# An antibody Fv against the putative regulator YdcR

The starting design is an antibody Fv set against a putative HTH-type transcriptional regulator, YdcR, from Variovorax sp. PBL-H6.

Target sequence: MPLGSAFPSPLPRATLAGYKAAAMDAVRECFSRATRASSPEGGYFLWLQLPRSVDALALHRLALACNITLAPGQIFSTDRCFTHCVRINFGDGADPRFASALRTVGELVTQLSTN

Starting design: VH: DVQLQESGPSLVKPSQTLSLTCSVTGDSISLYQWSWIRKFPGNRLEYMGFVDRSGRSDYNPSLKSRISITRDTSKNQYYLDLNSVTTEDTATYYCANGNFAYWGQGTLVTVSA VL: DIVLTQSPATLSVTPGNSVSLSCRASQSVDNDLHWYQQKSHESPRLLIKYATVLVSGIPSRFSGSGSGTDFTLSINSVETEDFGMYFCQQDHSILVTFGGGTKLEIK

Here is the predicted structure of the unmutated complex.
């Protein structure tokens, strides 16, 4: 599941708002509560600030083993500002694998934050 | 269809431990995070804490170290233990999922001598 | 702690009229504000999530608006089944808090 895709498909604004709400719900249900989520107005992306003990590249490597592609924050800056962040594309929210992919990532975040 | 049901005593004496069980049906509790909330007389709601998907818990600082939230995935249940209760702990107790979309029916617990 | 102040505490309305309920946060919660209805002897029911998103199965006469610190729940043409308590809730901070509630009652 390509949660890290940079190329959003065009969608009606109401459909996109529904996908965003579903992604936010999955984060609230399945991710560590130390996780913070934000989204630019009208965008296709959700920014997750993970618990400070979680490295986004390590998370990405674990997610790849589950056939889930992320956009770890390290690819957006070389100054270590975003090492605990991931970007999620929710534009494919109609895909039935979307919710289960987010649940799997949430489990991995929880596992990494306990070691 | 996820359903939650609280169970436990309706009367607890001061200084004792209040112990409640939330039984979950419709899905495995290991997939999600689960919370306890209480409503005091006068309709004030207080978030108490949660148990996460690894079995770790986090608590409202106002309840400090006298609260414990645990789970048993084999029984599909999670639990609230509140130590050293006083009459100020009299409330209706609810279990709920992590985004507070699904709530149990609530159970009134009275703390009285 | 983020304090949510709901007003009015009690709102009397004749069925068929429209009402608005206010929730004010002590600091910005962006859109991390949610609205619940609780009738007597029932558990809370989620109505609106993320300030403006109507929950599936909730009547369209309910709507939410606002962001940051000032939020409104609106009920267009109140029905008799709408009487009860209404709470706002934020999860912007790690510590979840609820508002004090607004009681909606028949005039």
């Amino acid at each position: 599941m390509p949660l890290g895709s940079a190329f959003p498909s065009p969608l009606p604004r109401a459909t996109l708002a529904g996908y965003k709400a579903a992604a936010m719900d999955a984060v609230r249900e399945c991710f560590s509560r130390a996780t913070r989520a934000s989204s630019p107005e009208g965008g296709y992306f959700l920014w997750l600030q993970l618990p400070r003990s979680v490295d986004a590249l390590a998370l990405h490597r674990l997610a790849l083993a589950c056939n889930i592609t992320l956009a770890p924050g390290q690819i957006f800056s070389t100054d270590r500002c975003f090492t605990h962040c991931v970007r999620i594309n929710f534009g494919d929210g109609a895909d039935p694998r979307f919710a289960s992919a987010l649940r799997t990532v949430g489990e991995l975040v929880t596992q990494l934050s306990t070691n | 269809d996820v359903q939650l049901q609280e169970s436990g005593p309706s009367l607890v004496k001061p200084s004792q431990t209040l112990s409640l069980t939330c039984s979950v049906t419709g899905d495995s509790i290991s997939l999600y995070q689960w919370s306890w909330i209480r409503k005091f007389p006068g309709n004030r709601l207080e978030y108490m804490g949660f148990v996460d998907r690894s079995g770790r818990s986090d608590y409202n600082p106002s309840l400090k170290s006298r609260i414990s939230i645990t789970r048993d995935t084999s029984k599909n249940q999670y639990y609230l233990d509140l130590n050293s209760v006083t009459t100020e702990d009299t409330a209706t107790y609810y279990c709920a999922n992590g985004n507070f979309a699904y709530w149990g029916q609530g159970t009134l617990v009275t703390v009285s001598a | 702690d983020i304090v949510l102040t709901q007003s009015p505490a009690t709102l009397s309305v004749t069925p068929g009229n429209s009402v608005s309920l206010s929730c004010r946060a002590s600091q910005s919660v962006d859109n991390d504000l949610h609205w619940y209805q609780q009738k007597s002897h029932e558990s809370p029911r989620l109505l609106i999530k993320y300030a403006t998103v109507l929950v599936s199965g909730i009547p369209s006469r309910f709507s939410g608006s606002g962001s940051g610190t000032d939020f409104t729940l609106s009920i267009n043409s109140v029905e008799t089944e709408d009487f009860g308590m209404y709470f706002c809730q934020q999860d912007h901070s790690i510590l979840v808090t609820f508002g004090g509630g607004t009681k909606l009652e028949i005039k």

Binder residues are marked HC (heavy chain) or LC (light chain), and unmarked residues belong to the target. Numbering is sequential along each chain. All structures and binding changes here are computed predictions, not observations.

The Fv straddles a target helix and the loop that follows it. LC Y50 lies against A21, M24 and R28, while LC K49 and LC D91 form salt bridges with D25 and R28. HC Q33 and HC N99 hydrogen-bond near the helix end, HC F50 rests on R33, and HC R53 and HC R56 reach a second helix at E107 and S113. Each candidate is built on the best design so far, called the template, and compared with it.

## The heavy-chain loops

Binding under HC R56N and HC F100E is predicted to be severely impaired. HC R56 hydrogen-bonds to S113 and lies against T114 in the template, whereas HC F100 has no lasting target contact. The candidate has no reliable pose, so neither mutation can be singled out.

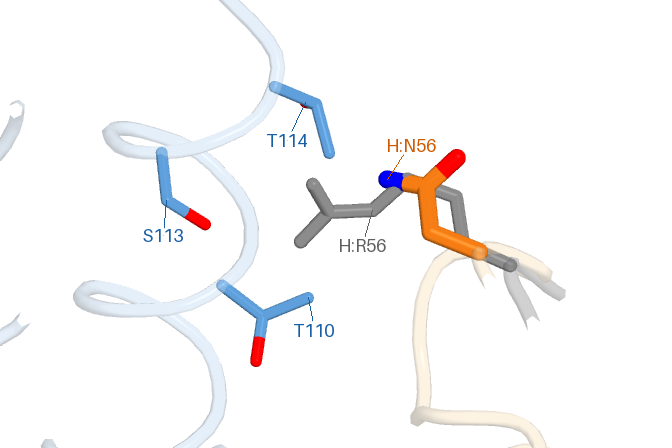
HC R56N beside T110, S113 and T114, with the old side chain gray, the new one orange and target residues blue. Each close-up shows one of several predicted models, with close polar atoms joined by dashes; the text goes by what most predictions agree on, which may be fewer bonds.

In terms of predicted binding, HC Y32H with HC D52Y is a long step backward. HC Y32 rests on C30 and R103, and HC D52 only grazes T110. Shrinking one side chain while enlarging the other may spoil the fit, but no clear binding geometry emerges to confirm this.

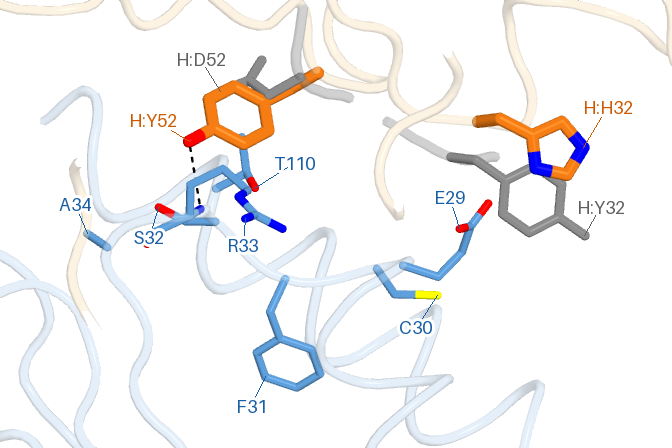
HC D52Y and HC Y32H near target residues E29 through A34 and T110.

Carrying HC Q33D and HC G98Q, the binder is predicted to interact more strongly than the template does. HC Q33 bonds to the backbone of R28, E29 and F31; the aspartate instead lies against S32 and bonds to the backbone of R33. HC Q98, like the glycine, makes only glancing contact.

Their neighbors shift too. HC D52 gains a hydrogen bond to S32, HC Y32 moves from C30 to E29, and HC R53 trades its bond to the R103 backbone for one to the E29 backbone. A closer fit around the loop may explain the gain. This candidate becomes the template.

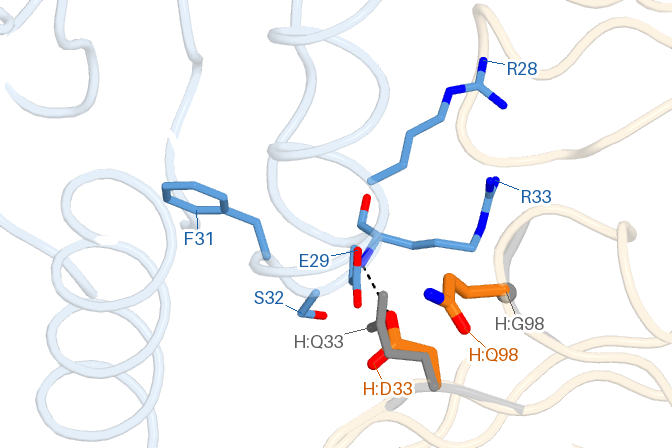
HC Q33D and HC G98Q near R28, E29 and F31 through R33, with the old binder laid onto the new pose.

## Along the helices and the S32 loop

For LC Y50F with LC V96N, the predicted binding outlook is strongly negative. LC Y50 covers M24, D25 and R28 and hydrogen-bonds to D25 and R28, while LC V96 just brushes R33. The candidate cannot be placed with confidence. Losing the tyrosine hydroxyl is a plausible cause, though the asparagine may contribute.

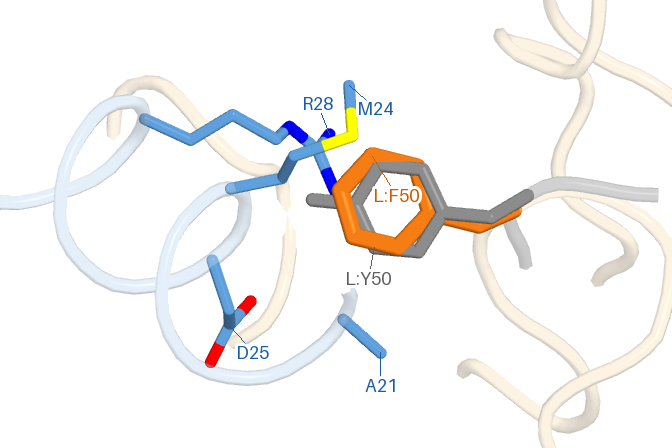
LC Y50F beside A21, M24, D25 and R28.

HC D52Q and HC R53V are expected to leave the binder holding the target far less tightly. HC D52 bonds to S32, and HC R53 to the backbone of E29, C30 and F31. Arginine suits the exposed carbonyls at a helix end, and valine has no side-chain donor to offer them. This reading is tentative because the new pose is unresolved.

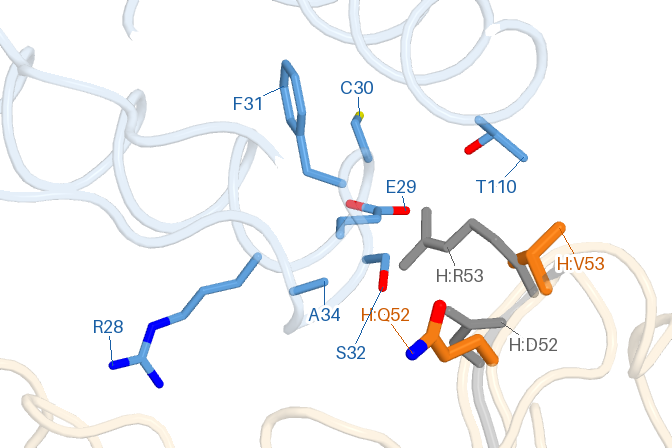
HC R53V and HC D52Q near R28 through S32, with the variant laid onto the earlier design's pose.

Predicted affinity following HC S54R and LC S93N decreases sharply. HC S54 sits at the edge of contact with T110 and T114, and LC S93 bonds to R36 through its backbone. Either larger side chain could retain a backbone, so these contacts do not explain the loss of a dependable pose.

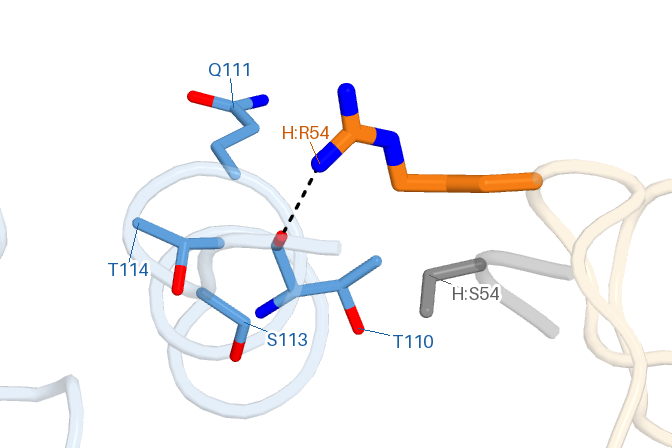
HC S54R beside T110, Q111, S113 and T114.

Binding under HC Y32R and LC K49W is computed to be greatly impaired, with no settled pose. The template sets the HC Y32 ring against E29 and pairs LC K49 with D25. Tryptophan cannot form that salt bridge, and any attraction between the new arginine and E29 apparently fails to compensate.

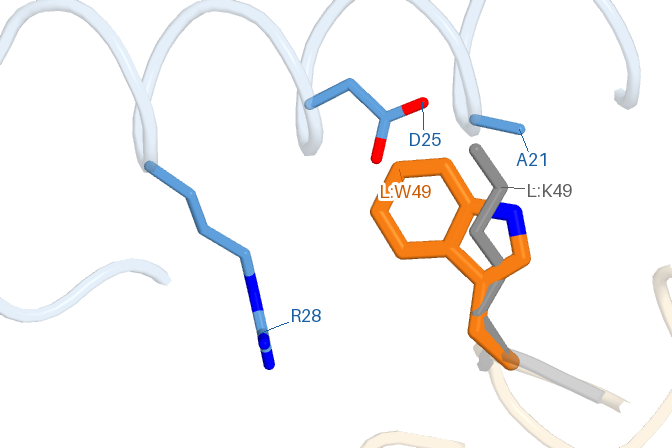
LC K49W near A21, D25 and R28, with the variant laid onto the earlier design's pose.

For predicted binding, HC F50Q with LC N31E is a major step backward. HC F50 offers R33 a flat aromatic face, while LC N31 lightly touches K20. Removing the ring may cost more than an acid near the lysine can repay, although the complex is too uncertain to tell.

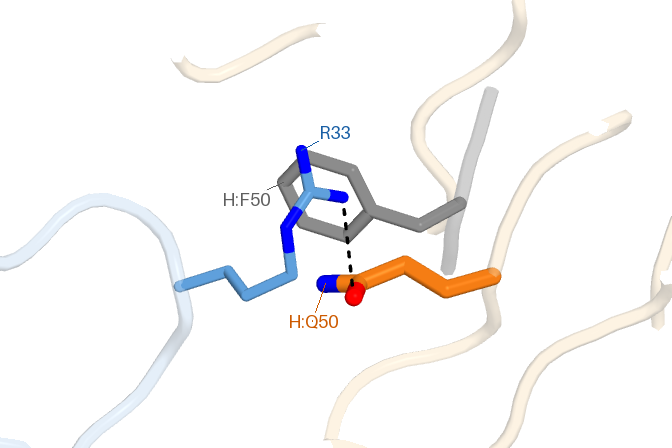
HC F50Q beside R33.

## CDR-L3 and CDR-H1 around R33

With LC D91N and LC I94A, the binder's predicted interaction roughly matches the template's. The asparagine loses the salt bridge to R28 but keeps a backbone bond to R36, and the alanine keeps the isoleucine's backbone bond to R33. Elsewhere, LC D30 pairs with K20 and HC Y32 leaves E29. These two CDR-L3 positions seem to work largely through their main chain. The template is unchanged.

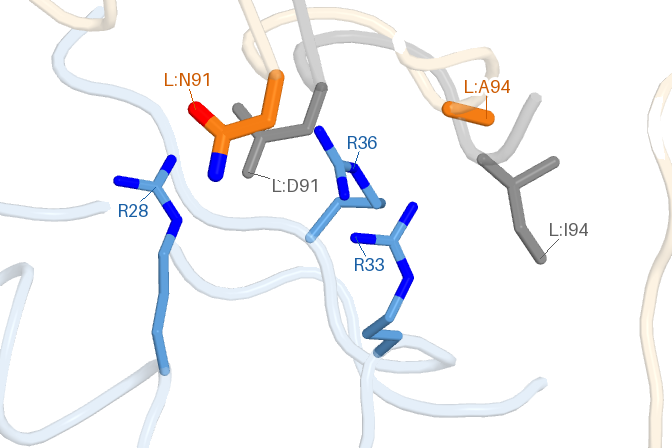
LC D91N and LC I94A near R28, R33 and R36.

HC D33R with HC R56F has a very poor predicted binding outlook. HC D33 fits against S32 and the R33 backbone, and HC R56 bonds to the S113 backbone. No trustworthy pose remains, but a long, positive side chain beside the target's R33 is a reasonable suspect.

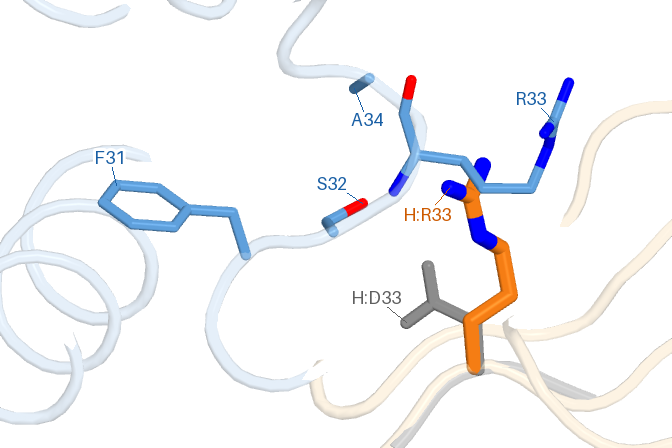
HC D33R near F31 through A34, with the variant laid onto the earlier design's pose.

HC L31W and HC D33E probably leave the binder attached much less tightly, according to the prediction. HC L31 scarcely meets E29, while HC D33 nestles against the loop. Glutamate preserves the charge, so its extra length or the tryptophan's bulk may be responsible. The candidate's position on the target is undetermined.

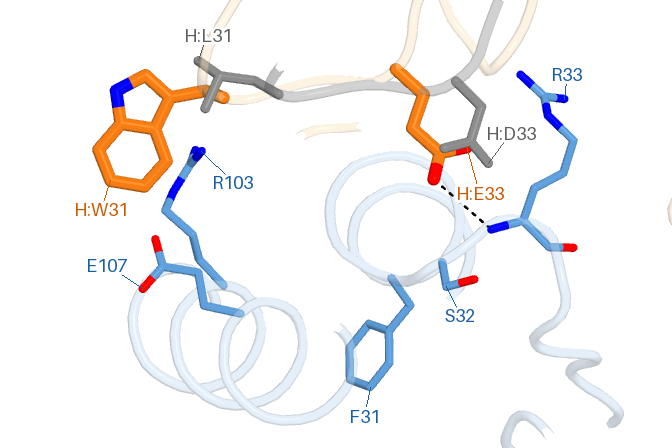
HC D33E and HC L31W with F31, S32, R33, R103 and E107.

Computed affinity following HC Y32I and LC S93R falls steeply, and no convincing pose is found. The mutations remove the ring against E29 and put a positive charge where LC S93 bonds to R36. Either poorer packing or repulsion could account for the drop.

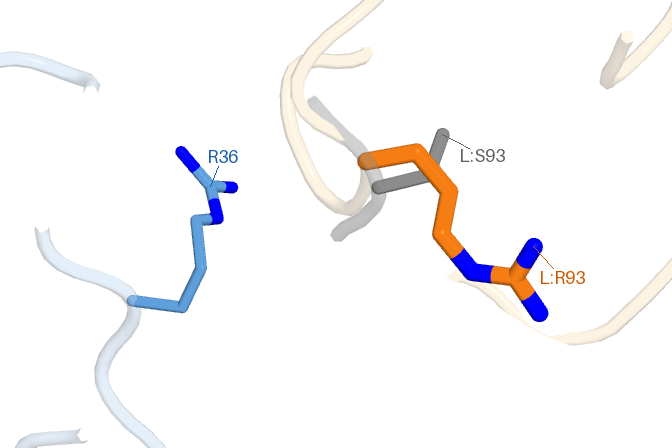
LC S93R beside R36.

Binding under LC H92Y and LC I94D is predicted to improve. The tyrosine keeps the histidine's backbone bond to R36, and the aspartate replaces a backbone bond to R33 with a salt bridge to R36. HC D33 and HC Q98 engage R33 more closely and LC D30 pairs with K20, although LC Y50 loses hydrogen bonds to D25 and R28. An acid suits this arginine-rich patch, but the gain cannot be assigned to either mutation. Both enter the template.

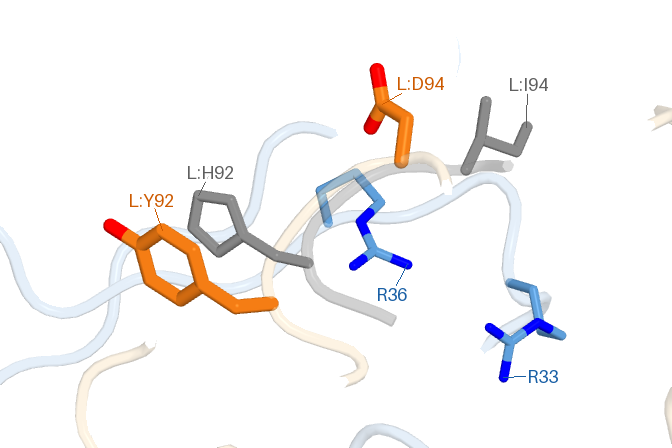
LC I94D and LC H92Y near R33 and R36.

In terms of predicted binding, restoring the starting residues with HC D33Q and HC Q98G is a large step backward. In the template, both positions contact and hydrogen-bond to R33; without these side chains, the pose becomes uncertain. The result supports the aspartate and glutamine as a pair without separating their roles.

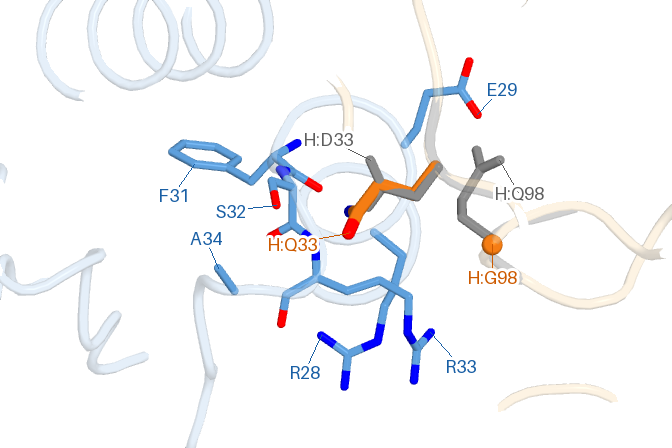
HC D33Q and HC Q98G near R28, E29 and F31 through A34, with the variant laid onto the earlier design's pose.

Carrying LC D91P and LC D94I, the binder forms a stronger predicted interaction than the template. LC D91 gives up salt bridges to R28, R33 and R36, and LC D94 its bridge to R36. The proline still lies against R28 and makes backbone bonds to R33 and R36, while the returning isoleucine regains its backbone bond to R33. LC Y50 recovers its bonds to D25 and R28, and LC D32 meets M24.

Proline may hold the loop in a shape that presents its backbone well, outweighing the lost charge pairs. This candidate becomes the template.

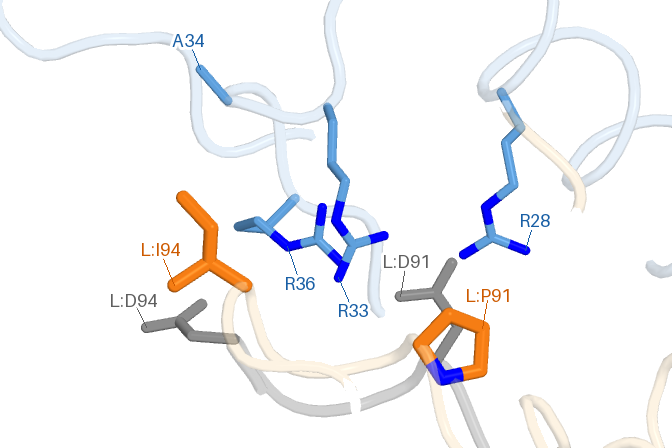
LC D91P and LC D94I near R28, R33, A34 and R36.

## From the helix end to the S38 strand

For HC Y32N with HC R53H, the predicted binding outlook is decidedly negative. HC Y32 rests on E29, and HC R53 bonds along the backbone from R28 to F31. Histidine probably lacks the reach and donors for that arrangement, but the candidate yields no firm pose to inspect.

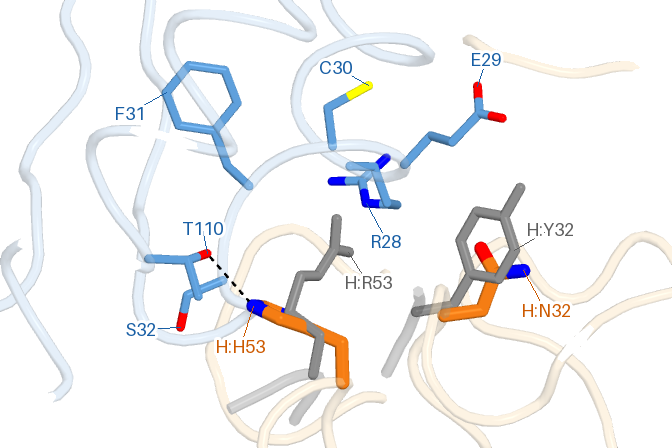
HC R53H and HC Y32N near R28 through S32 and T110.

HC D33E and LC Y92R are predicted to leave the binder holding far less tightly. The glutamate forms a salt bridge with R33, but the aspartate's contacts with S32 and the R33 backbone disappear, as do those of HC D52 with S32. LC Y92 bonds to R36 and lies on S38, whereas the arginine only skims A37. The new salt bridge appears to be poor compensation for the lost fit.

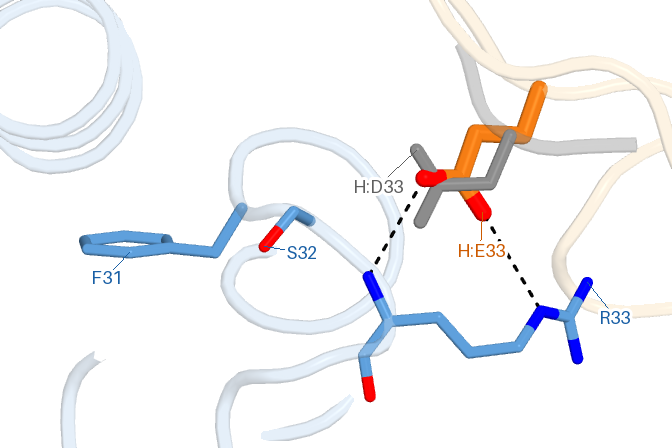
HC D33E beside F31, S32 and R33.

Predicted affinity following HC R56F and LC Y92F is about maintained. HC F56 loses the bond to S113, while LC F92 keeps both the backbone bond to R36 and the contact with S38. The arginine and the tyrosine hydroxyl therefore look dispensable, which points to HC D33R as the likelier problem in the earlier pairing with HC R56F. The template stays.

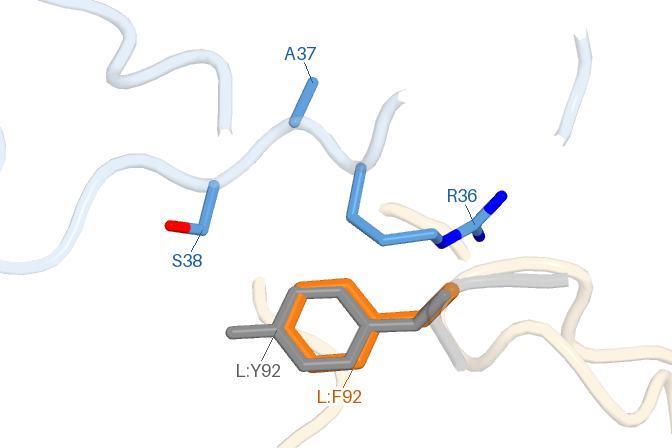
LC Y92F beside R36, A37 and S38.

## What the target favors

The best design carries HC Q33D, HC G98Q, LC D91P and LC H92Y. Its predicted binding is far better than that of the start, and confidence in its modelled interface is moderate.

Final design: VH: DVQLQESGPSLVKPSQTLSLTCSVTGDSISLYDWSWIRKFPGNRLEYMGFVDRSGRSDYNPSLKSRISITRDTSKNQYYLDLNSVTTEDTATYYCANQNFAYWGQGTLVTVSA VL: DIVLTQSPATLSVTPGNSVSLSCRASQSVDNDLHWYQQKSHESPRLLIKYATVLVSGIPSRFSGSGSGTDFTLSINSVETEDFGMYFCQQPYSILVTFGGGTKLEIK

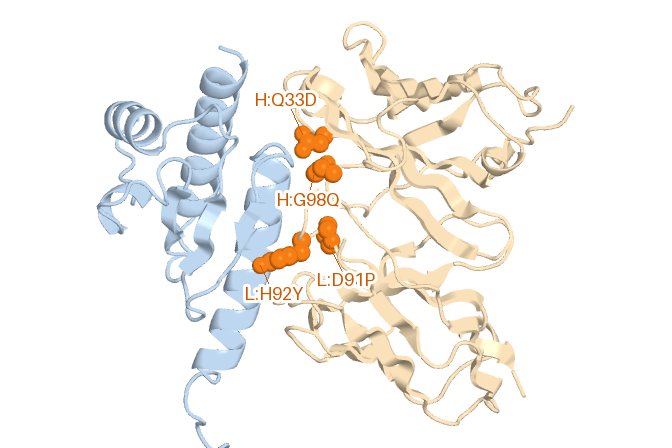
The final complex, with the target pale blue, the binder pale orange and side chains that differ from the start as orange spheres.

Since every candidate changes two residues, preferences at single positions remain inferences. At the helix end and loop, the predictions favor short acids at HC 33 and HC 52, arginine at HC 53 to bond with the backbone, and glutamine at HC 98 alongside HC D33. They also favor keeping the rings of HC Y32 against E29 and HC F50 against R33. Along the helix, LC K49 and LC Y50 complement D25, while LC D30 and LC D32 pair with K20 and R28.

Near R33 and R36, backbone fit seems to matter more than added negative charge. The favored CDR-L3 has proline at LC 91, an aromatic ring at LC 92 and serine at LC 93, while LC 94 is more tolerant. The predictions argue against lengthening HC D33, shortening HC R53, enlarging HC D52, or placing arginine at HC 33, LC 92 or LC 93, close to the target's own arginines.